The surface covered by this nanobody lay on the MTTase N-terminal domain of tRNA-2-methylthio-N(6)-dimethylallyladenosine synthase from Chlorobium luteolum. It ran from a helix bearing a glutamate and a phenylalanine, through a loop and along a strand, to another helix with both charged and nonpolar side chains.

Target sequence: RRFYIQTFGCQMNEADSGIIARVLLDAGFRRADTEQDADVVLLNTCAVRENAVEKIAHLLEHLKGAKKRRKTLQVGVLGCVPQHQREEMFSRFPAIDFIAGPDSYRRLPSLIDDAAS

Starting nanobody: QWQLVESGGGLVQAGGSLRLSCTASGFTFSDYLMGWYRQTAGNEREWVAWINDGGYTVYADSVKGRFTISRDNAKNTVYLQMNSLKPEDTAVYYCAASSEYFRGPRGIDYWGQGTPVTVSS

In silico complex, binder last:
Amino acid sequence: RRFYIQTFGCQMNEADSGIIARVLLDAGFRRADTEQDADVVLLNTCAVRENAVEKIAHLLEHLKGAKKRRKTLQVGVLGCVPQHQREEMFSRFPAIDFIAGPDSYRRLPSLIDDAAS
Amino acid sequence: QWQLVESGGGLVQAGGSLRLSCTASGFTFSDYLMGWYRQTAGNEREWVAWINDGGYTVYADSVKGRFTISRDNAKNTVYLQMNSLKPEDTAVYYCAASSEYFRGPRGIDYWGQGTPVTVSS
């Protein structure tokens, strides 16, 4: 299983992406070189940035189409997203399979397996 | 042992209303997202609505404006008020509890047994 992390926002999110990658590598996942090579795509975002929301929306629209072609592709949204923005994103973007906050990063391997249905 | 028990299903005419209830025990209800799924024969369970521990709600597009999810943490109960019912809403409705937002059914921590709803034309 191969993962790809797209990081949006600040240096703190970049550090969190490093932690996320370590958890997945330790669980036997491998990095994908590109989003097209991944079995799971993770969007790590600081949701309070308006510019990032537009970029995330464009990527999620693309991933919606990709999921039709790649039936096992999983898409997760990570990061410290305010609670009402999590609800809005979940409702607006059907490509999202799950949303998880920082307290769940150590559980990511099991969250990905559960999302794979 | 945990338990989710649904009630309130039945037969109703199109345009009518039903209110489903789901009572939880055996886990800390206020820590969980509570939600509803529905299933027609031969299909996977379809997500209907979520309500988080603070009362924020999200709905599937097919039920927005017609269905309202609510919860009473003191009674360990989640509700689904279904108004303006259509024959397409005919399904078995399942109560669900989860610690994270999932769209698919495999991420759900606890399931009820289901309550059937039939909407006649």

All structures and binding effects described here were predicted by computation, and none was measured in an experiment. Residues are numbered sequentially along each chain, without an antibody numbering scheme. Each variant was compared with the baseline, the best design up to that point, beginning with the starting nanobody.

Arg103Lys, in the binder's CDR3, made predicted binding much weaker. The arginine had hydrogen-bonded to the backbone of target Phe90, Phe93, Pro94 and Ile96 and rested against Phe90 and Pro94, while its own backbone paired with that of target Asp97. With lysine, the binder could not be placed reliably. Both residues are positive, so the likely difference was geometry: a flat guanidinium group can reach several carbonyl oxygens in an arrangement that a single ammonium group cannot copy.

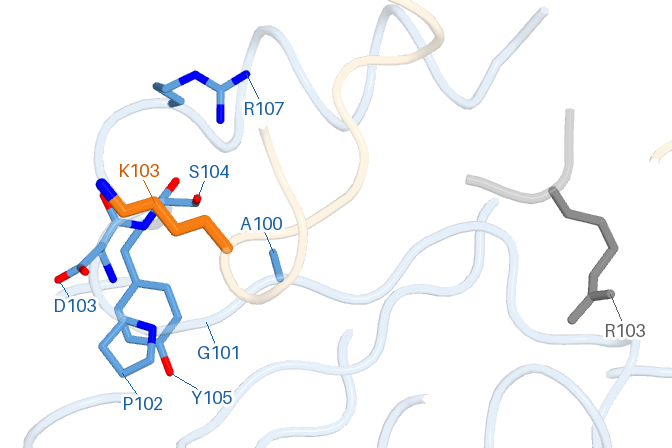
Arg103Lys laid onto the baseline pose, with the old side chain in gray, the new one in orange and target residues, including Asp103, Ser104 and Arg107, in blue. The close-ups each come from a single predicted structure, whose polar contacts are dashed; the discussion ignores those that don't recur across predictions.

Tyr101Met, also in CDR3, was predicted to weaken binding greatly. The tyrosine had lain against target Glu87 and Phe90, hydrogen-bonded to Glu87 and made a main-chain hydrogen bond with target Ile99. The methionine variant had no dependable bound structure. A flexible, nonpolar chain was probably a poor substitute for the broad ring and its hydroxyl.

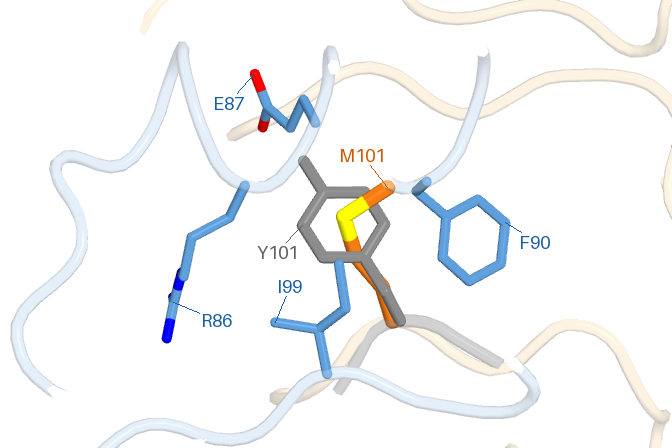
Tyr101Met beside target Arg86, Glu87, Phe90 and Ile99.

With Tyr101Arg, predicted binding was again far weaker. Arginine could in principle have paired with target Glu87, but no convincing complex emerged. The site seemed to depend more on the shape of tyrosine than on a charge complementary to that glutamate.

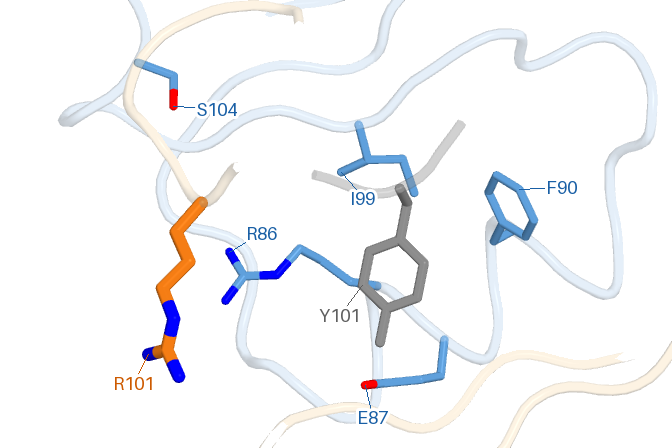
Tyr101Arg superimposed on the baseline pose, near target Arg86, Glu87, Phe90 and Ile99.

In CDR2, Asn52Tyr sharply weakened predicted binding. The asparagine had touched target Gln83 and hydrogen-bonded to target Glu87, whereas the variant's position on the target was uncertain. A short amide presumably set its donor group at a distance that the much longer tyrosine could not match.

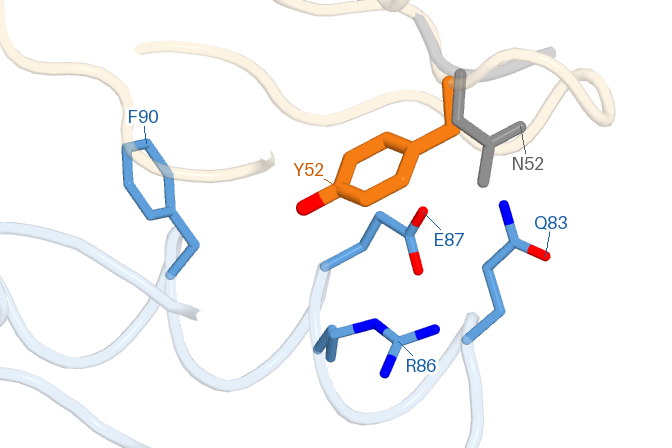
Asn52Tyr overlaid on the baseline pose, with target Gln83, Arg86, Glu87 and Phe90.

Arg106Asn left predicted binding about the same, and it was not kept. This CDR3 arginine had leaned on target Asp114 and Ser117. Asparagine retained only the Asp114 contact, and a hydrogen bond from binder Lys64 to target Ser91 also disappeared. The arginine had formed no salt bridge with the aspartate, which may explain why its charge was dispensable.

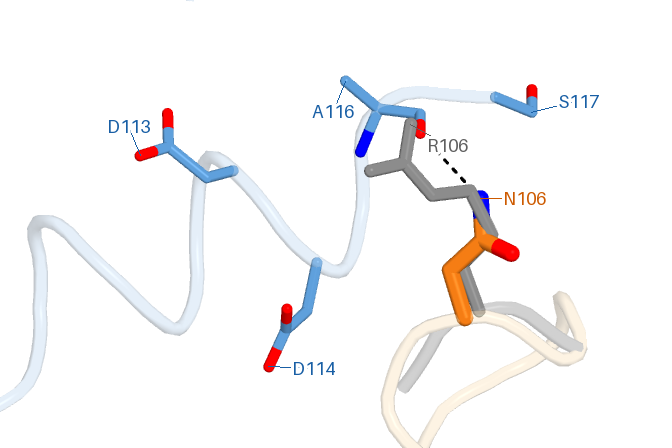
Arg106Asn with target Asp113, Asp114, Ala116 and Ser117.

Predicted binding was much weaker for Phe102Pro. The phenylalanine, in CDR3, had sat against target Phe98, Leu111 and Asp114, and the proline variant found no well-defined placement. Its neighbours in the binder, Tyr101 and Arg103, had both made main-chain hydrogen bonds to the target. Proline restricts backbone angles and lacks an amide hydrogen, so it may have distorted that paired segment.

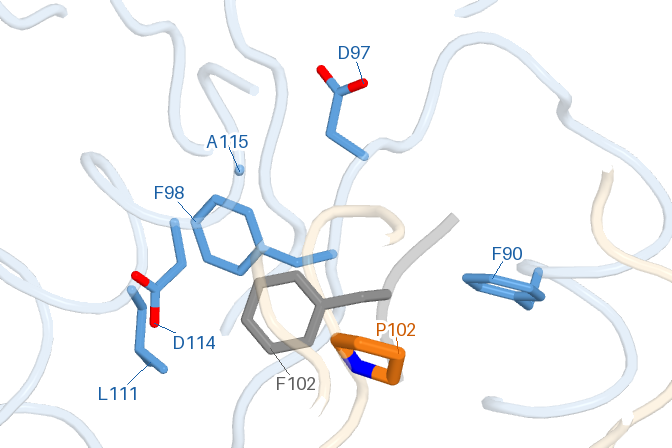
Phe102Pro laid onto the baseline pose, near target Phe98, Leu111 and Asp114.

Glu100Tyr was predicted to weaken binding severely. The CDR3 glutamate had contacted target Ala100, hydrogen-bonded to target Ser104 and formed a salt bridge with target Arg107. No trustworthy complex was obtained with tyrosine. The loss of negative charge, the added bulk or both could have been responsible.

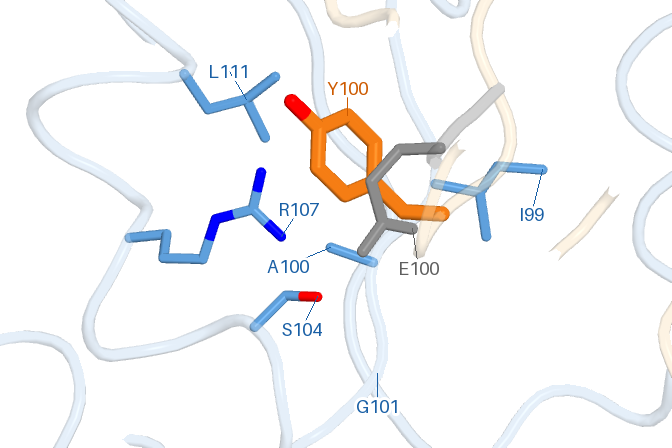
Glu100Tyr among target Ala100, Ser104, Arg107 and Leu111.

Tyr59Val made no appreciable difference to predicted binding, and the baseline stood. Tyrosine and valine alike only grazed target Ser91. This CDR2 position apparently lay at the margin of the interface, where the ring contributed little.

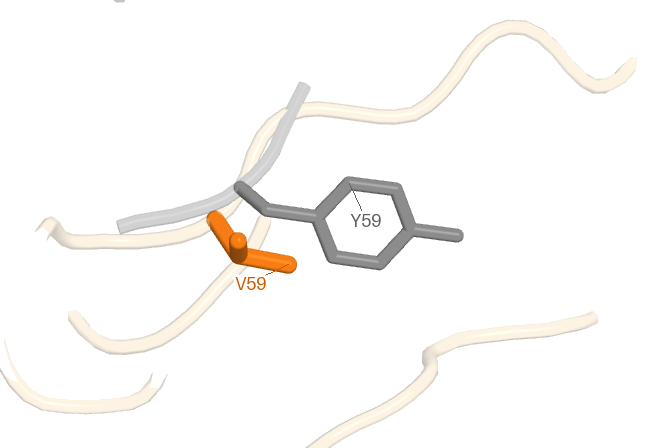
Tyr59Val, with no target residue close enough to be drawn.

Asn52His gave weaker predicted binding, although the loss was smaller than with tyrosine. The variant could not be positioned with confidence, so it was unclear whether anything replaced the asparagine's contacts with target Gln83 and Glu87. Histidine can donate a hydrogen bond from a ring nitrogen and may have been a partial mimic of the amide.

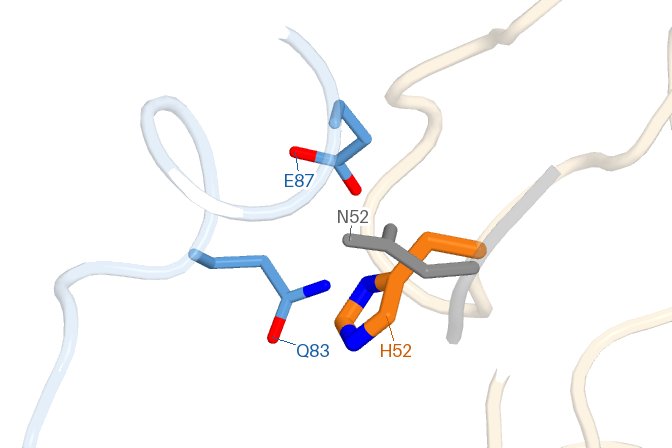
Asn52His next to target Gln83 and Glu87.

Asn52Phe weakened predicted binding by a large margin. It too yielded no settled arrangement on the target. Phenylalanine adds bulk and has no side-chain donor for target Glu87, and both features probably counted against it.

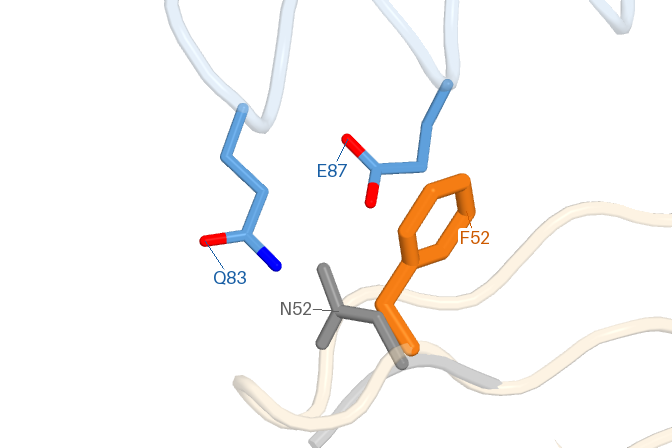
Asn52Phe superimposed on the baseline pose, with target Gln83 and Glu87.

For Asn52Thr, predicted binding was also far weaker. Threonine is small and polar, yet the contacts with target Gln83 and Glu87 gave way to an ill-defined complex. Excess size therefore could not account for every loss at this position. The reach and direction of the donor group appeared to matter as well.

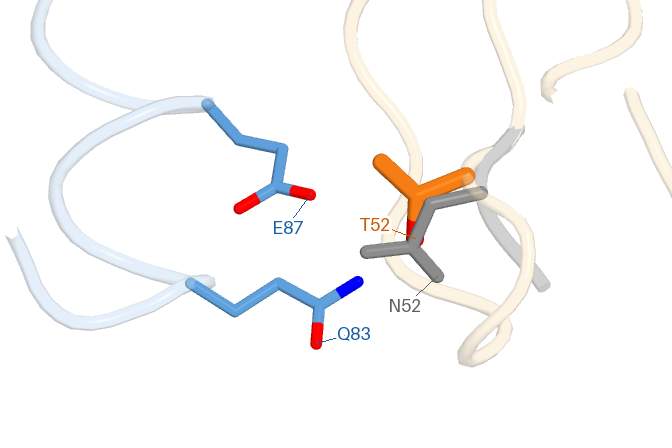
Asn52Thr overlaid on the baseline pose, beside target Gln83 and Glu87.

Gly107Arg, in CDR3, was predicted to make binding much weaker. The glycine had only brushed target Asp114, and the arginine variant had no reliable bound position. So faint a contact did not explain the loss, though the loop may have needed the small size or backbone freedom of glycine.

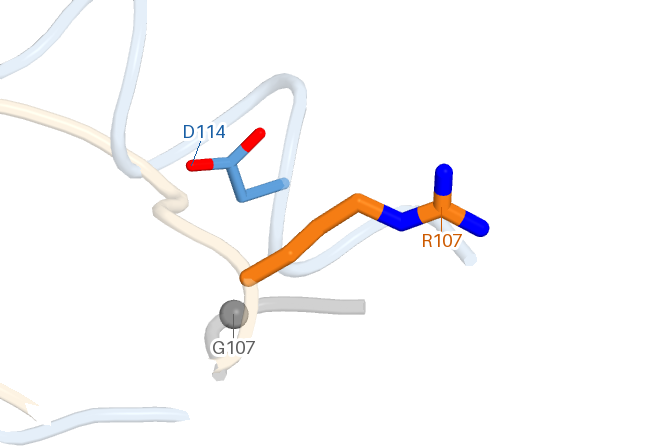
Gly107Arg laid onto the baseline pose, near target Asp114.

Thr57Ala was predicted to strengthen binding, and this variant became the baseline. Neither residue at this CDR2 position made a persistent contact with the target, and the neighbouring binder Tyr56 lost its contact with target His84. The contacts did not account for the gain; an indirect effect on the shape of CDR2 was one possibility.

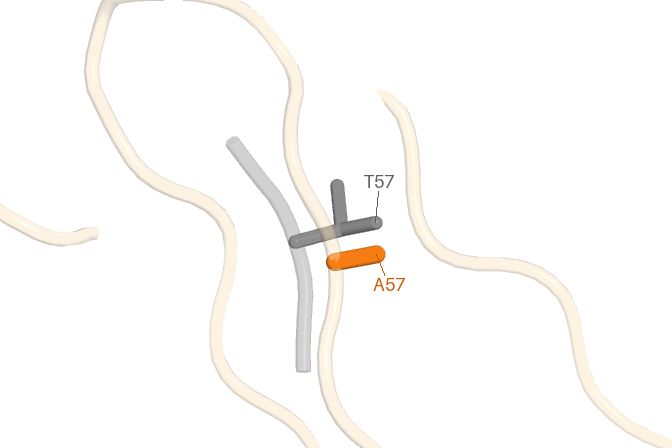
Thr57Ala, with no target residue near enough to be shown.

Phe102Val, made on top of Thr57Ala, gave much stronger predicted binding and was carried forward. In that baseline, phenylalanine had touched target Phe98 and Leu111, while valine touched only Phe98. Its neighbours, however, gained close contacts: binder Glu100 with target Ser104, binder Tyr101 with target Ile99, and binder Arg103 with target Asp97. Valine is compact and, being branched at the beta carbon, favors an extended backbone, so it may have let this part of CDR3 settle against the target strand. The gain came even though binder Val58 lost its contacts with target Glu87 and Ser91, and binder Glu100 lost its salt bridge with target Arg107.

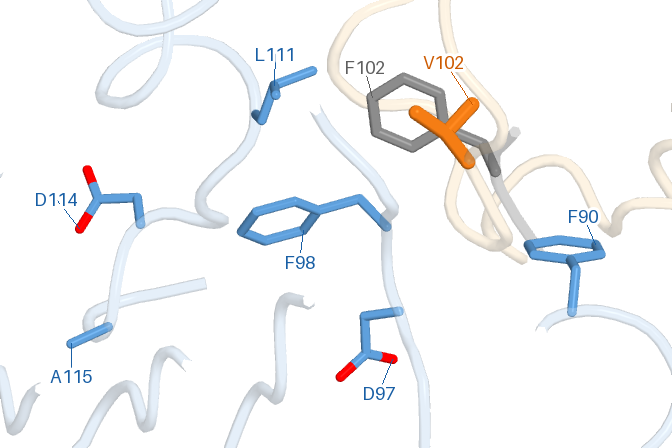
Phe102Val with target Asp97, Phe98, Leu111 and Asp114.

Against this baseline, Tyr101Ile greatly weakened predicted binding. The tyrosine had by now nestled against target Arg86, Glu87, Phe90 and Ile99, keeping its main-chain bond to Ile99 but no longer hydrogen-bonding to Glu87. Isoleucine left the binding mode unresolved. Together with the methionine and arginine results, this suggested that the aromatic face was what the site required.

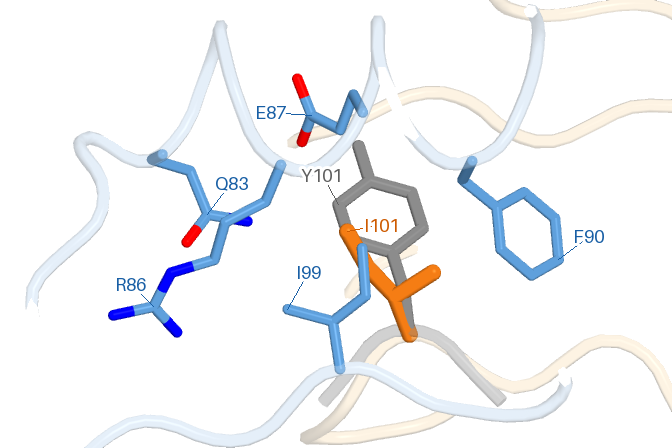
Tyr101Ile among target Gln83, Arg86, Glu87, Phe90 and Ile99.

Val102Pro made predicted binding far weaker. Valine had rested on target Phe98, and proline again produced no credible complex. The two are similar in size, which supported the inference that proline's effect on the backbone was the difficulty.

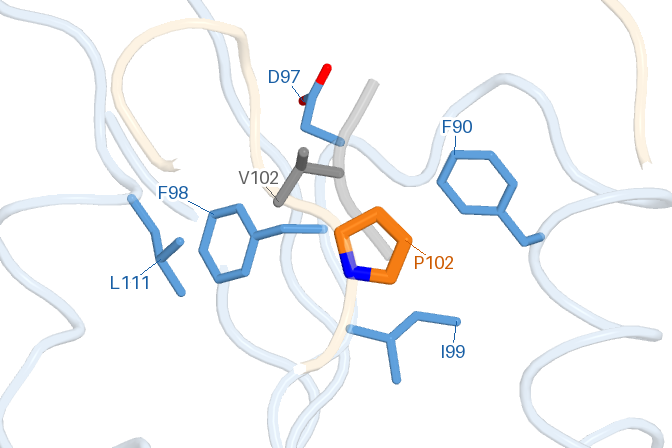
Val102Pro superimposed on the baseline pose, near target Asp97, Phe98, Ile99 and Leu111.

A large drop in predicted binding followed Asn52Val. The asparagine had still been hydrogen-bonded to target Glu87, a bond that the valine side chain cannot make, and the variant had no secure placement. Like the other replacements here, it pointed to a preference for a short amide.

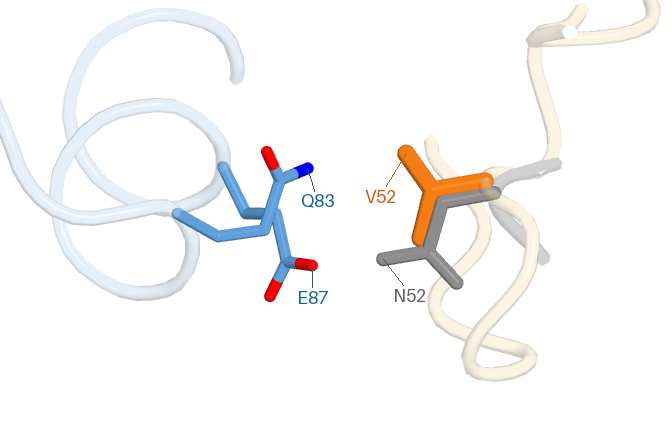
Asn52Val overlaid on the baseline pose, with target Gln83 and Glu87.

With Tyr56Arg, predicted binding was stronger, and the mutation joined the baseline. This CDR2 tyrosine had lain against target Glu87. Arginine preserved that contact and added a salt bridge to the same residue, a plausible source of the gain. Elsewhere, binder Val58 regained contact with target Glu87 and binder Arg106 with target Asp114, while binder Tyr101 lost its packing against target Ile99.

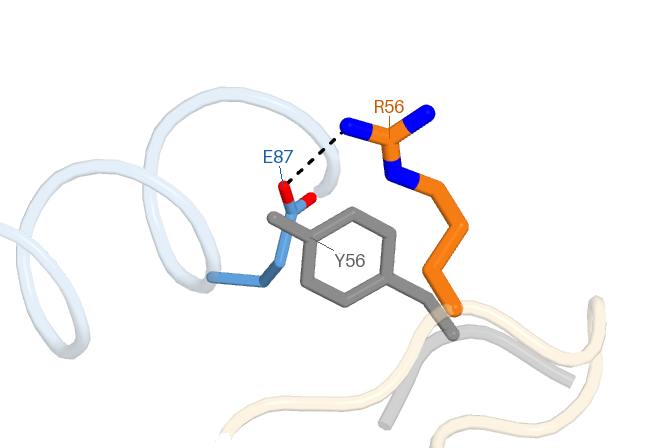
Tyr56Arg beside target Glu87.

Val102Leu was predicted to weaken binding greatly and was not retained. In this baseline valine made only glancing contact with target Phe90, Asp97, Phe98 and Leu111, and leucine did the same. Binder Tyr101 even gained a hydrogen bond to target Gln83, so the contacts left the loss unexplained. Leucine, like phenylalanine, is larger than valine and lacks its beta branch, which was consistent with a preference based on size or backbone shape.

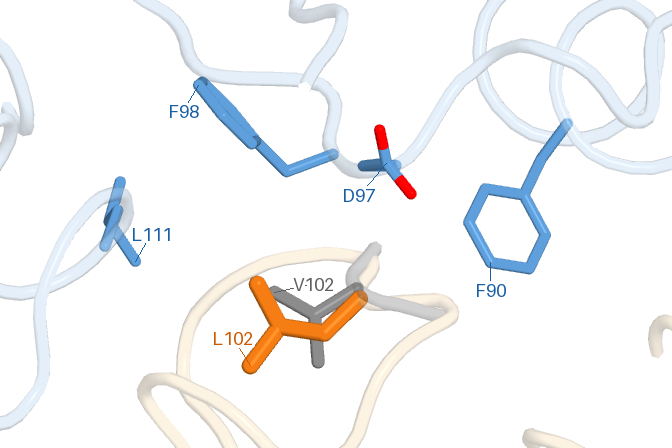
Val102Leu with target Phe90, Asp97, Phe98 and Leu111.

The best design overall combined Thr57Ala, Phe102Val and Tyr56Arg. Its predicted binding was much stronger than that of the starting nanobody, and its interface was modelled with confidence.

Final nanobody: QWQLVESGGGLVQAGGSLRLSCTASGFTFSDYLMGWYRQTAGNEREWVAWINDGGRAVYADSVKGRFTISRDNAKNTVYLQMNSLKPEDTAVYYCAASSEYVRGPRGIDYWGQGTPVTVSS

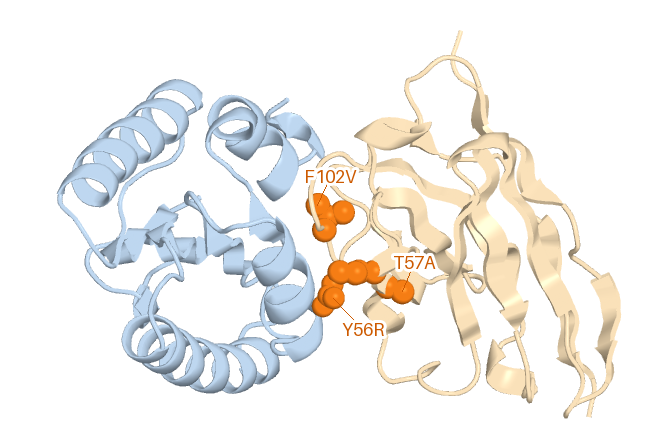
The whole final complex, with the target in pale blue, the binder in pale orange and the side chains of binder Arg56, Ala57 and Val102 as orange spheres.

The predictions favored a binder whose CDR3 paired with the target backbone at Asp97 and Ile99. That segment called for arginine at binder position 103, to hydrogen-bond to the backbone of the target's helix end and loop, and tyrosine at 101, to cover target Arg86, Glu87 and Phe90. Between them, compact valine served best at 102. Glutamate was preferred at binder position 100, where it ended with a hydrogen bond to target Ser104 and a salt bridge to target Arg86. In the final complex, target Arg107 was held by binder Ser99, Asp109 and the backbone of Gly107.

Around the helix, the predictions favored polar partners for target Glu87: arginine at binder position 56 and asparagine at 52. The asparagine outperformed every replacement tried, although its hydrogen bond was not among the final contacts. Alanine was preferred to threonine at 57, for no evident reason. Binder Trp47, Trp50 and Val58 gave target Phe90 a nonpolar cover, but they were never varied.

Binder positions 59 and 106 each tolerated the one mutation tried. The changes to avoid, according to the predictions, were lysine at 103, nonaromatic residues at 101, proline or a larger hydrophobic side chain at 102, tyrosine at 100, arginine at 107, and aromatic or beta-branched residues at 52.